Scientist: The target is a bacterial integron gene cassette protein, with this sequence: MPESREQLDAMISPRYGVLPGMREGAFVECCNKPGAMVEIEALIPAYLAGTMWCGAWRFYVIDPDNSVRFVLQTTRADRPKTVKTIIGAMNLISHLGPHKLSLPTGPW

The starting nanobody, numbered sequentially rather than by an antibody scheme, is: QVQLVESGGGLVQAGGSLRLSCVVSGSISSDFYMGWYRQAPGKQRELVAAIYEGGSTNYVDSVKGRFTISKDNAKKTVYLQMNSLKPEDTADYFCNLYDFGSTITGVWGQGTQVTVSS

Folding the sequences together gives this model.
Amino acid sequence: MPESREQLDAMISPRYGVLPGMREGAFVECCNKPGAMVEIEALIPAYLAGTMWCGAWRFYVIDPDNSVRFVLQTTRADRPKTVKTIIGAMNLISHLGPHKLSLPTGPW
Amino acid sequence: QVQLVESGGGLVQAGGSLRLSCVVSGSISSDFYMGWYRQAPGKQRELVAAIYEGGSTNYVDSVKGRFTISKDNAKKTVYLQMNSLKPEDTADYFCNLYDFGSTITGVWGQGTQVTVSS
């Protein structure tokens, strides 16, 4: 498990490095383009905290028109949004259009 | 129709400096991203630096402290000041713009070559 919120935020996409960000409105719109590819990265293994499954999930979209990968970013900060609960992840997934997505259980 | 034209590339010795320019033609909204990417032979195109309408910036670790991205809204131009250049900075440099207004629209420039000799 991560030791602090700063360490979770500093774990910016170890697979892709620094990426341009999109705020949620634009992110959802891009995900709904025909041909968009949506990716979910788990930064840590999922774990049970009390009665809630938790983790650290990041969401990416590849714009089909220009092949640019964006990371979902927070509304006011220029940092990646890290979704920390399975309920939060499922709420977001429900808006991303008709993708066949798997929510990874760890950084495999 | 938005178009991007890069300029300012060239041959420079290690330790030298270059300033790249990306001129935007056409109309863009108040909600946009602009970035510089680079691509060396045999490598994938990678983000180097990005600037958003509100002034926030991001840099790849290998250029932090050496490169500065900035914009001049009156001239509709984005700059990349590249100082302390190294041979590993050799690449084609591309400007990219995304307009997040009413419809997400992205565009690439044609690129400008930077070659850093030792």

Colleague: All the structures and binding changes here are computed predictions, not experimental observations.

Scientist: What does I104F do in the nanobody's CDR3?

Colleague: Predicted affinity is lower. I104 rests against the target's M22, A26, E29 and C30, and its backbone hydrogen-bonds to K33. With phenylalanine, the complex has no reliable arrangement, perhaps because the ring is too bulky to sit against this helix.

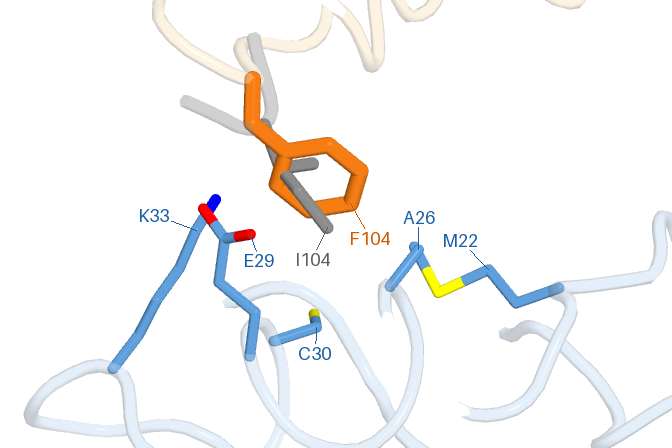
I104F overlaid on the earlier pose near M22, A26, E29, C30 and K33, with the old side chain gray, the new one orange and target residues blue. These views use one predicted model apiece and draw its polar contacts as dashes; the text counts only contacts that most of the models share.

Scientist: And Y98I, in the same loop?

Colleague: It is predicted to diminish binding. Y98 hydrogen-bonds to the target's D63 and lies against D63, V68 and F70, all in strands. Isoleucine is hydrophobic but has neither ring nor hydroxyl, and the variant cannot be placed with confidence.

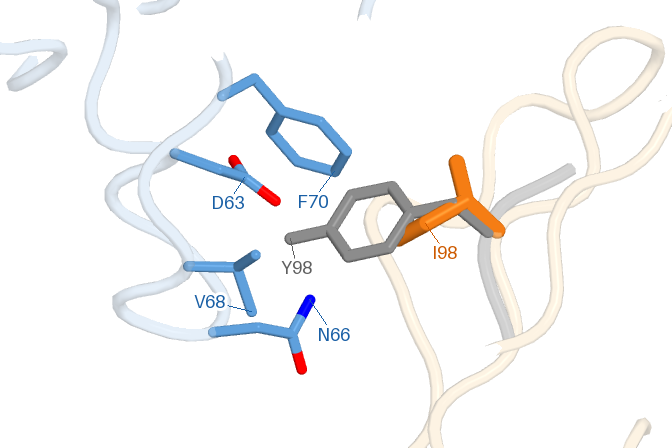
Y98I overlaid on the earlier pose near D63, N66, V68 and F70.

Scientist: What about T103R, also in CDR3?

Colleague: That is computed to be unfavorable. T103 only grazes the target's E29. Arginine could in principle pair with that glutamate, but no dependable pose emerges, and such a faint original contact doesn't explain the loss.

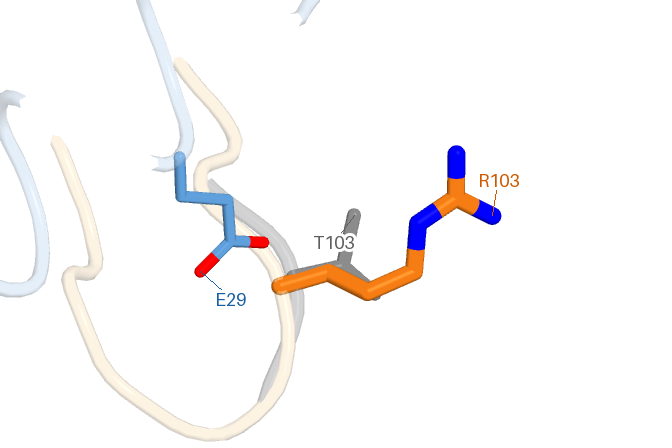
T103R beside the target's E29.

Scientist: How does Y59V fare in CDR2?

Colleague: Predicted binding is reduced. Y59 makes only glancing contact with the target's V18, yet valine leaves the docking uncertain. The tyrosine might support the nanobody's own structure, but the contacts don't say.

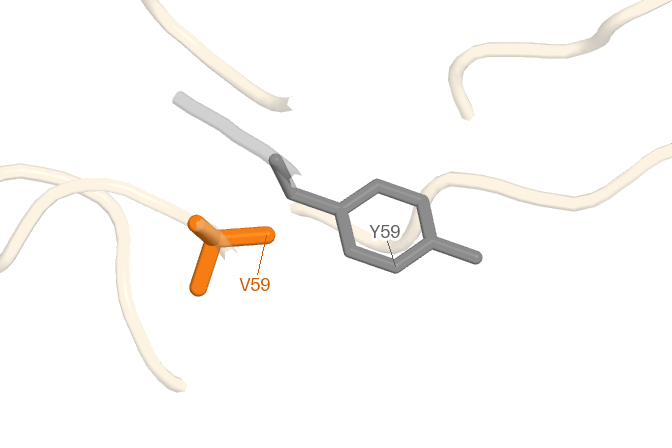
Y59V, with no target residue close enough to be drawn.

Scientist: Back in CDR3, what happens with Y98R?

Colleague: It is predicted to be deleterious, with no trustworthy pose. Arginine might complement the target's D63, but it also brings a charge to the nonpolar V68 and F70. Tyrosine probably suits this mixed surface because it serves both parts.

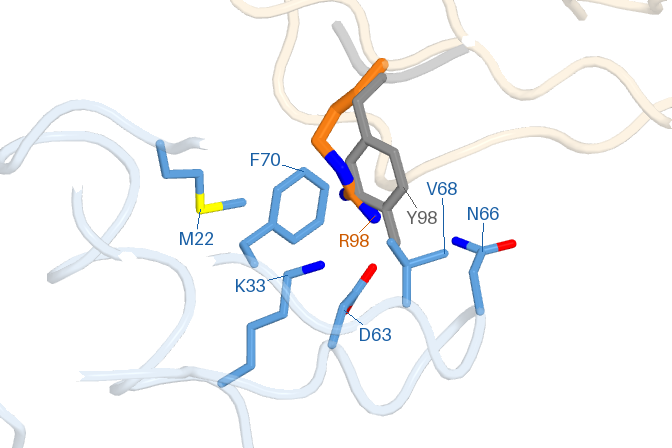
Y98R overlaid on the earlier pose near D63, N66, V68 and F70.

Scientist: And N96D, at the base of that loop?

Colleague: Predicted affinity is lower. N96 just brushes the target's V68. Aspartate keeps roughly the same shape while adding a negative charge, and the binding mode becomes unclear. That marginal contact offers little explanation.

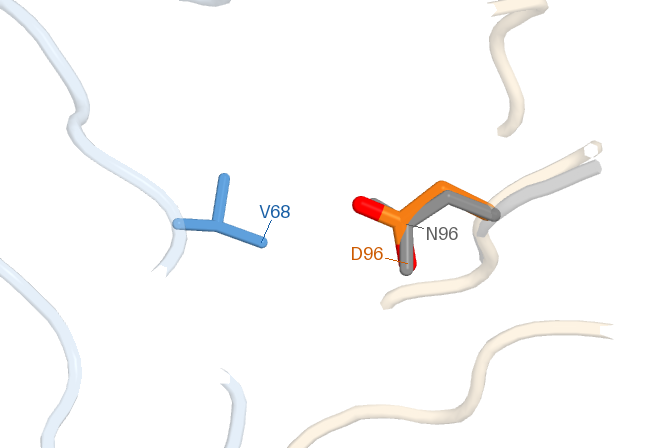
N96D overlaid on the earlier pose near V68.

Scientist: What does Y52L do in CDR2?

Colleague: It is predicted to diminish binding. Y52 hydrogen-bonds to the backbone of G21, in a target loop. Leucine's side chain cannot make that bond, which may be why the variant finds no convincing position.

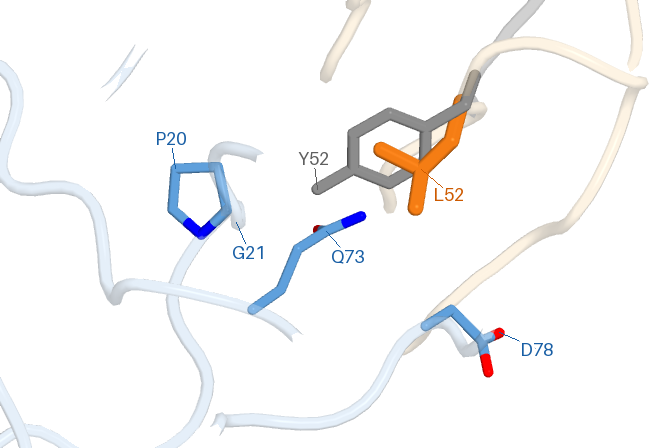
Y52L overlaid on the earlier pose near P20, G21, Q73 and D78.

Scientist: How about N96S?

Colleague: Predicted binding is reduced, and the pose is unresolved. Serine is small and neutral, so charge alone cannot account for both results at this position. Asparagine may help shape CDR3, since it hardly reaches the target's V68.

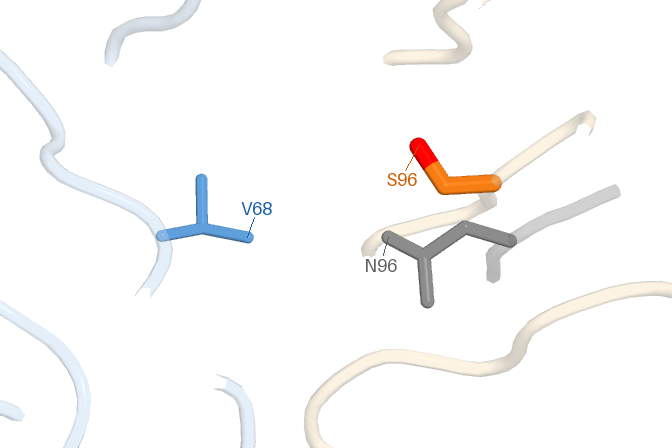
N96S beside the target's V68.

Scientist: In CDR1, what comes of Y33R?

Colleague: It is computed to be unfavorable. Y33 leans on the target's P20 and F70, both nonpolar. Arginine gives no credible complex, plausibly because neither residue can compensate for a partly buried charge.

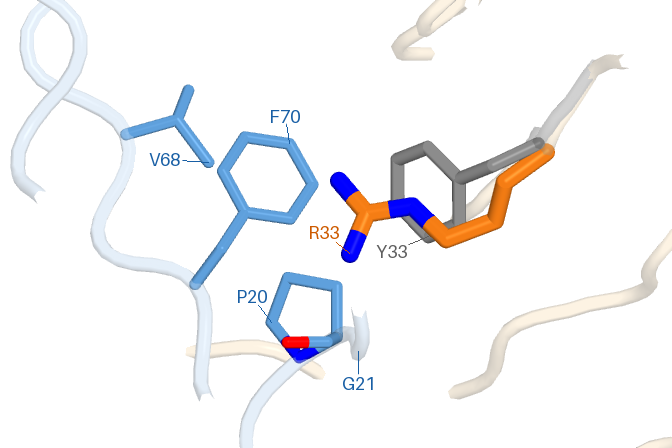
Y33R overlaid on the earlier pose near P20, G21, V68 and F70.

Scientist: And Y98S?

Colleague: Predicted affinity is lower, without a well-defined pose. Serine keeps a hydroxyl, but is probably too short to reach the target's D63 or cover V68 and F70. Taken with isoleucine and arginine, this suggests that the ring and its polar tip work together.

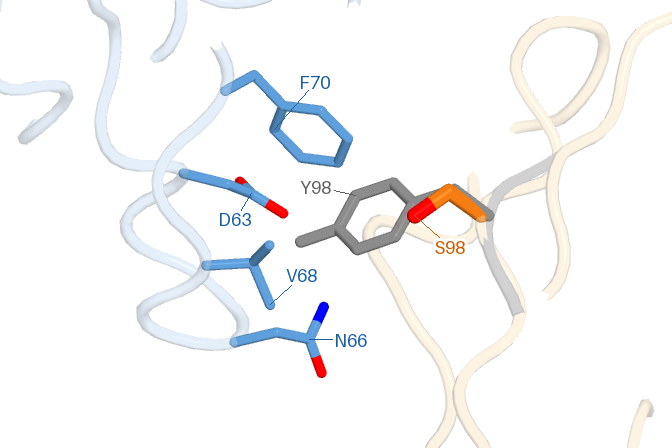
Y98S overlaid on the earlier pose near D63, N66, V68 and F70.

Scientist: What about Y33D?

Colleague: That substitution is predicted to be deleterious, and its placement is uncertain. Aspartate offers little nonpolar surface to the target's P20 and F70, where tyrosine sits. This patch seems to disfavor charge of either sign.

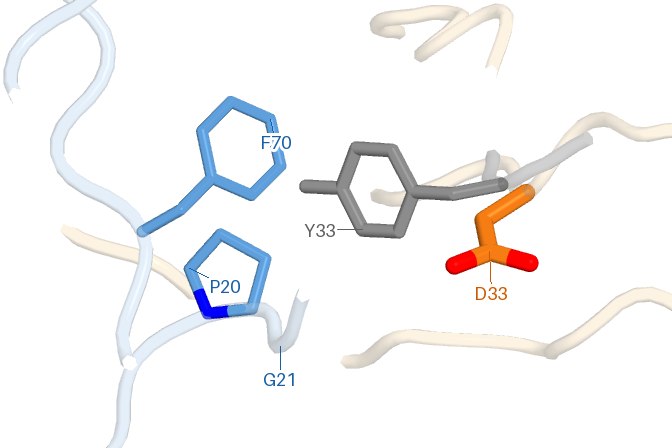
Y33D overlaid on the earlier pose near P20, G21 and F70.

Scientist: How does D31Q fare, nearby in CDR1?

Colleague: Predicted binding is reduced. D31 forms a salt bridge with R23, in a target loop. Neutral glutamine cannot keep that charge pairing, a likely reason the variant has no settled pose. The starting nanobody remains the best design so far.

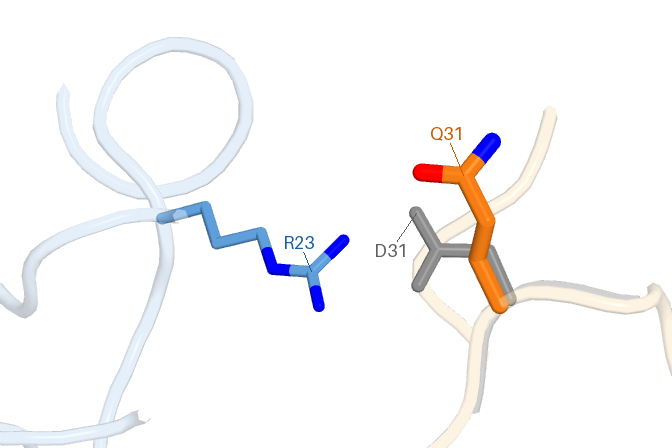
D31Q beside the target's R23.

Scientist: What does I104V do?

Colleague: It is predicted to boost binding. Valine, one carbon smaller, gives up the target's M22 and C30 but stays against A26 and E29. Its backbone keeps the hydrogen bond to K33 and adds one to E29. The smaller side chain may let CDR3 settle closer to the helix. This becomes the best design so far.

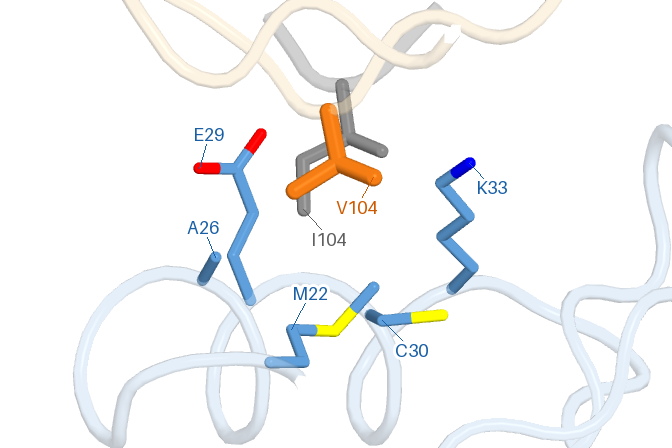
I104V among the target's M22, A26, E29, C30 and K33.

Scientist: With that in place, what about Y33L?

Colleague: Predicted affinity is higher. Leucine keeps tyrosine's contact with the target's P20 and loses the one with F70. It is nonpolar, unlike arginine and aspartate, which presumably suits the proline, though the contacts don't show why it outperforms tyrosine. The best design so far now carries I104V+Y33L.

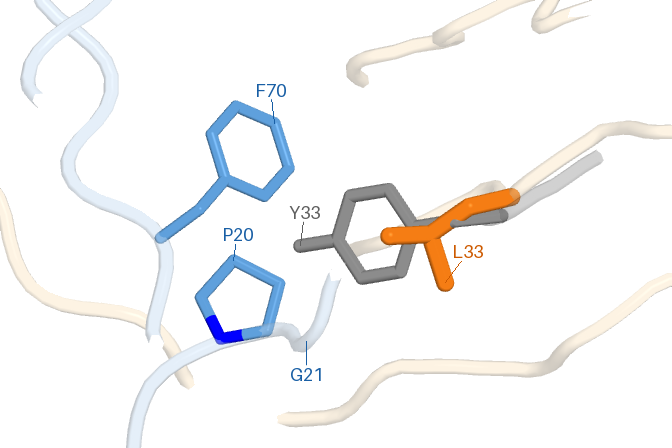
Y33L near the target's P20, G21 and F70.

Scientist: And Y52F on that background?

Colleague: Predicted binding is sharply reduced. In this background, Y52 hydrogen-bonds to the target's Q73 as well as the G21 backbone, and also rests against Q73. Phenylalanine lacks only the hydroxyl, yet has no reliable pose, which points to those bonds being important.

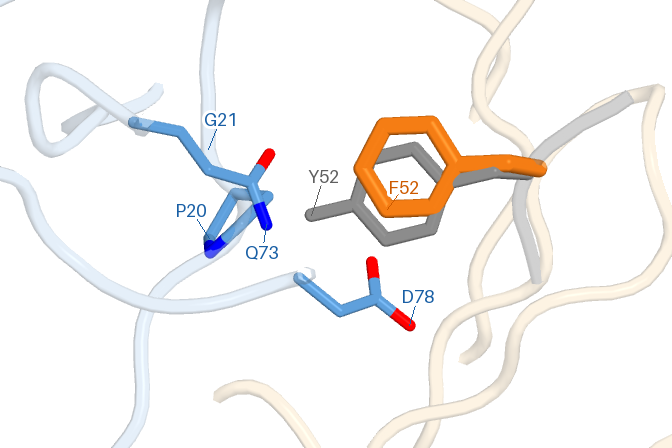
Y52F overlaid on the earlier pose near P20, G21, Q73 and D78.

Scientist: What about Y52S?

Colleague: It is computed to be strongly unfavorable, and the docking is again unclear. Serine's hydroxyl sits much nearer the main chain, probably out of reach of the target's G21 and Q73. The position appears to need a hydroxyl held out on a ring, so Y52 stays.

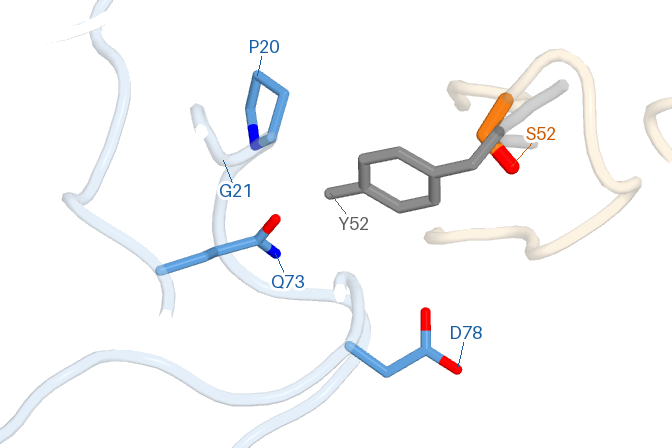
Y52S near the target's P20, G21, Q73 and D78.

Scientist: How does G54R fare, also in CDR2?

Colleague: It is predicted to be beneficial. Glycine has no consistent contact, whereas arginine forms a salt bridge with D78 in a target loop. The nanobody's Y52 also comes to rest on D78, while its framework L47 loses contact with the target's P20. The gains apparently outweigh both that loss and the like charge of the target's nearby R23. G54R joins the best design so far.

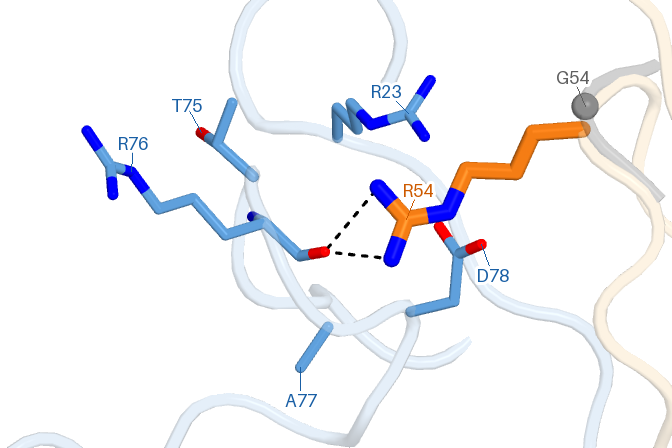
G54R near the target's R23, T75, R76, A77 and D78.

Scientist: And V104F?

Colleague: Predicted affinity is far lower. Phenylalanine keeps the target's A26 and the backbone bond to K33, but loses both packing and backbone bonding with E29. The nanobody's Y98 also loses its hydrogen bond and packing with the target's N66, and framework W108 trades a bond to the N66 backbone for one to its side chain. The ring seems to displace CDR3, in keeping with I104F, so valine stays.

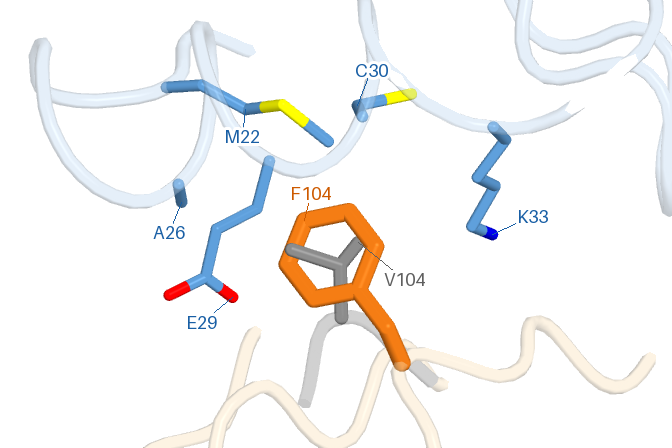
V104F among the target's M22, A26, E29, C30 and K33.

Scientist: Which design comes out best overall?

Colleague: The one with Y33L+G54R+I104V. Its predicted affinity is far higher than the starting nanobody's, although the modelled interface is only moderately certain. Its sequence is: QVQLVESGGGLVQAGGSLRLSCVVSGSISSDFLMGWYRQAPGKQRELVAAIYERGSTNYVDSVKGRFTISKDNAKKTVYLQMNSLKPEDTADYFCNLYDFGSTVTGVWGQGTQVTVSS

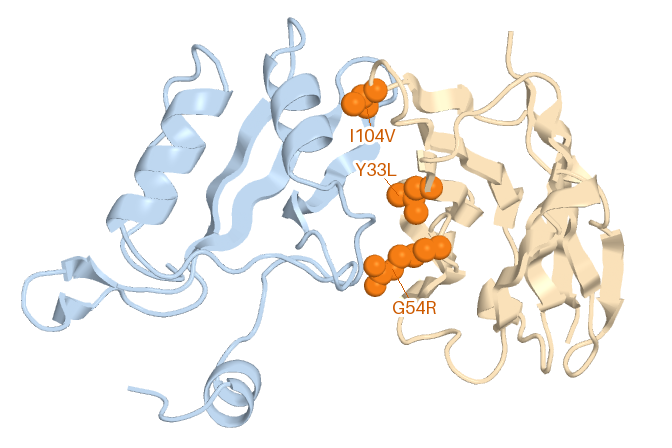
The final complex, with the target pale blue, the nanobody pale orange and the substituted side chains as orange spheres.

Scientist: So what does this target want from a binder?

Colleague: The predictions favor tyrosine at two nanobody positions. Y98 covers the target's V68 and F70 while bonding to D63 and N66, and Y52 bonds to G21 and Q73. They also favor compact valine at 104 against the A26 and E29 helix, nonpolar leucine at 33 against P20, and arginine at 54 to pair with D78.

Other contacts look supportive, though no substitution probes them. The nanobody's F100 meets the target's M22 and A26, L47 and N58 meet V18, and S56 bonds to D78. W108 and the G106 backbone hold the target's N66.

The predictions argue against a bulky ring at nanobody position 104, charge at 33, and stripping the ring or hydroxyl from 52 or 98. They also favor leaving Y59, N96 and T103 alone despite their faint contacts. The same goes for D31, although its salt bridge to the target's R23 is not among the final design's contacts.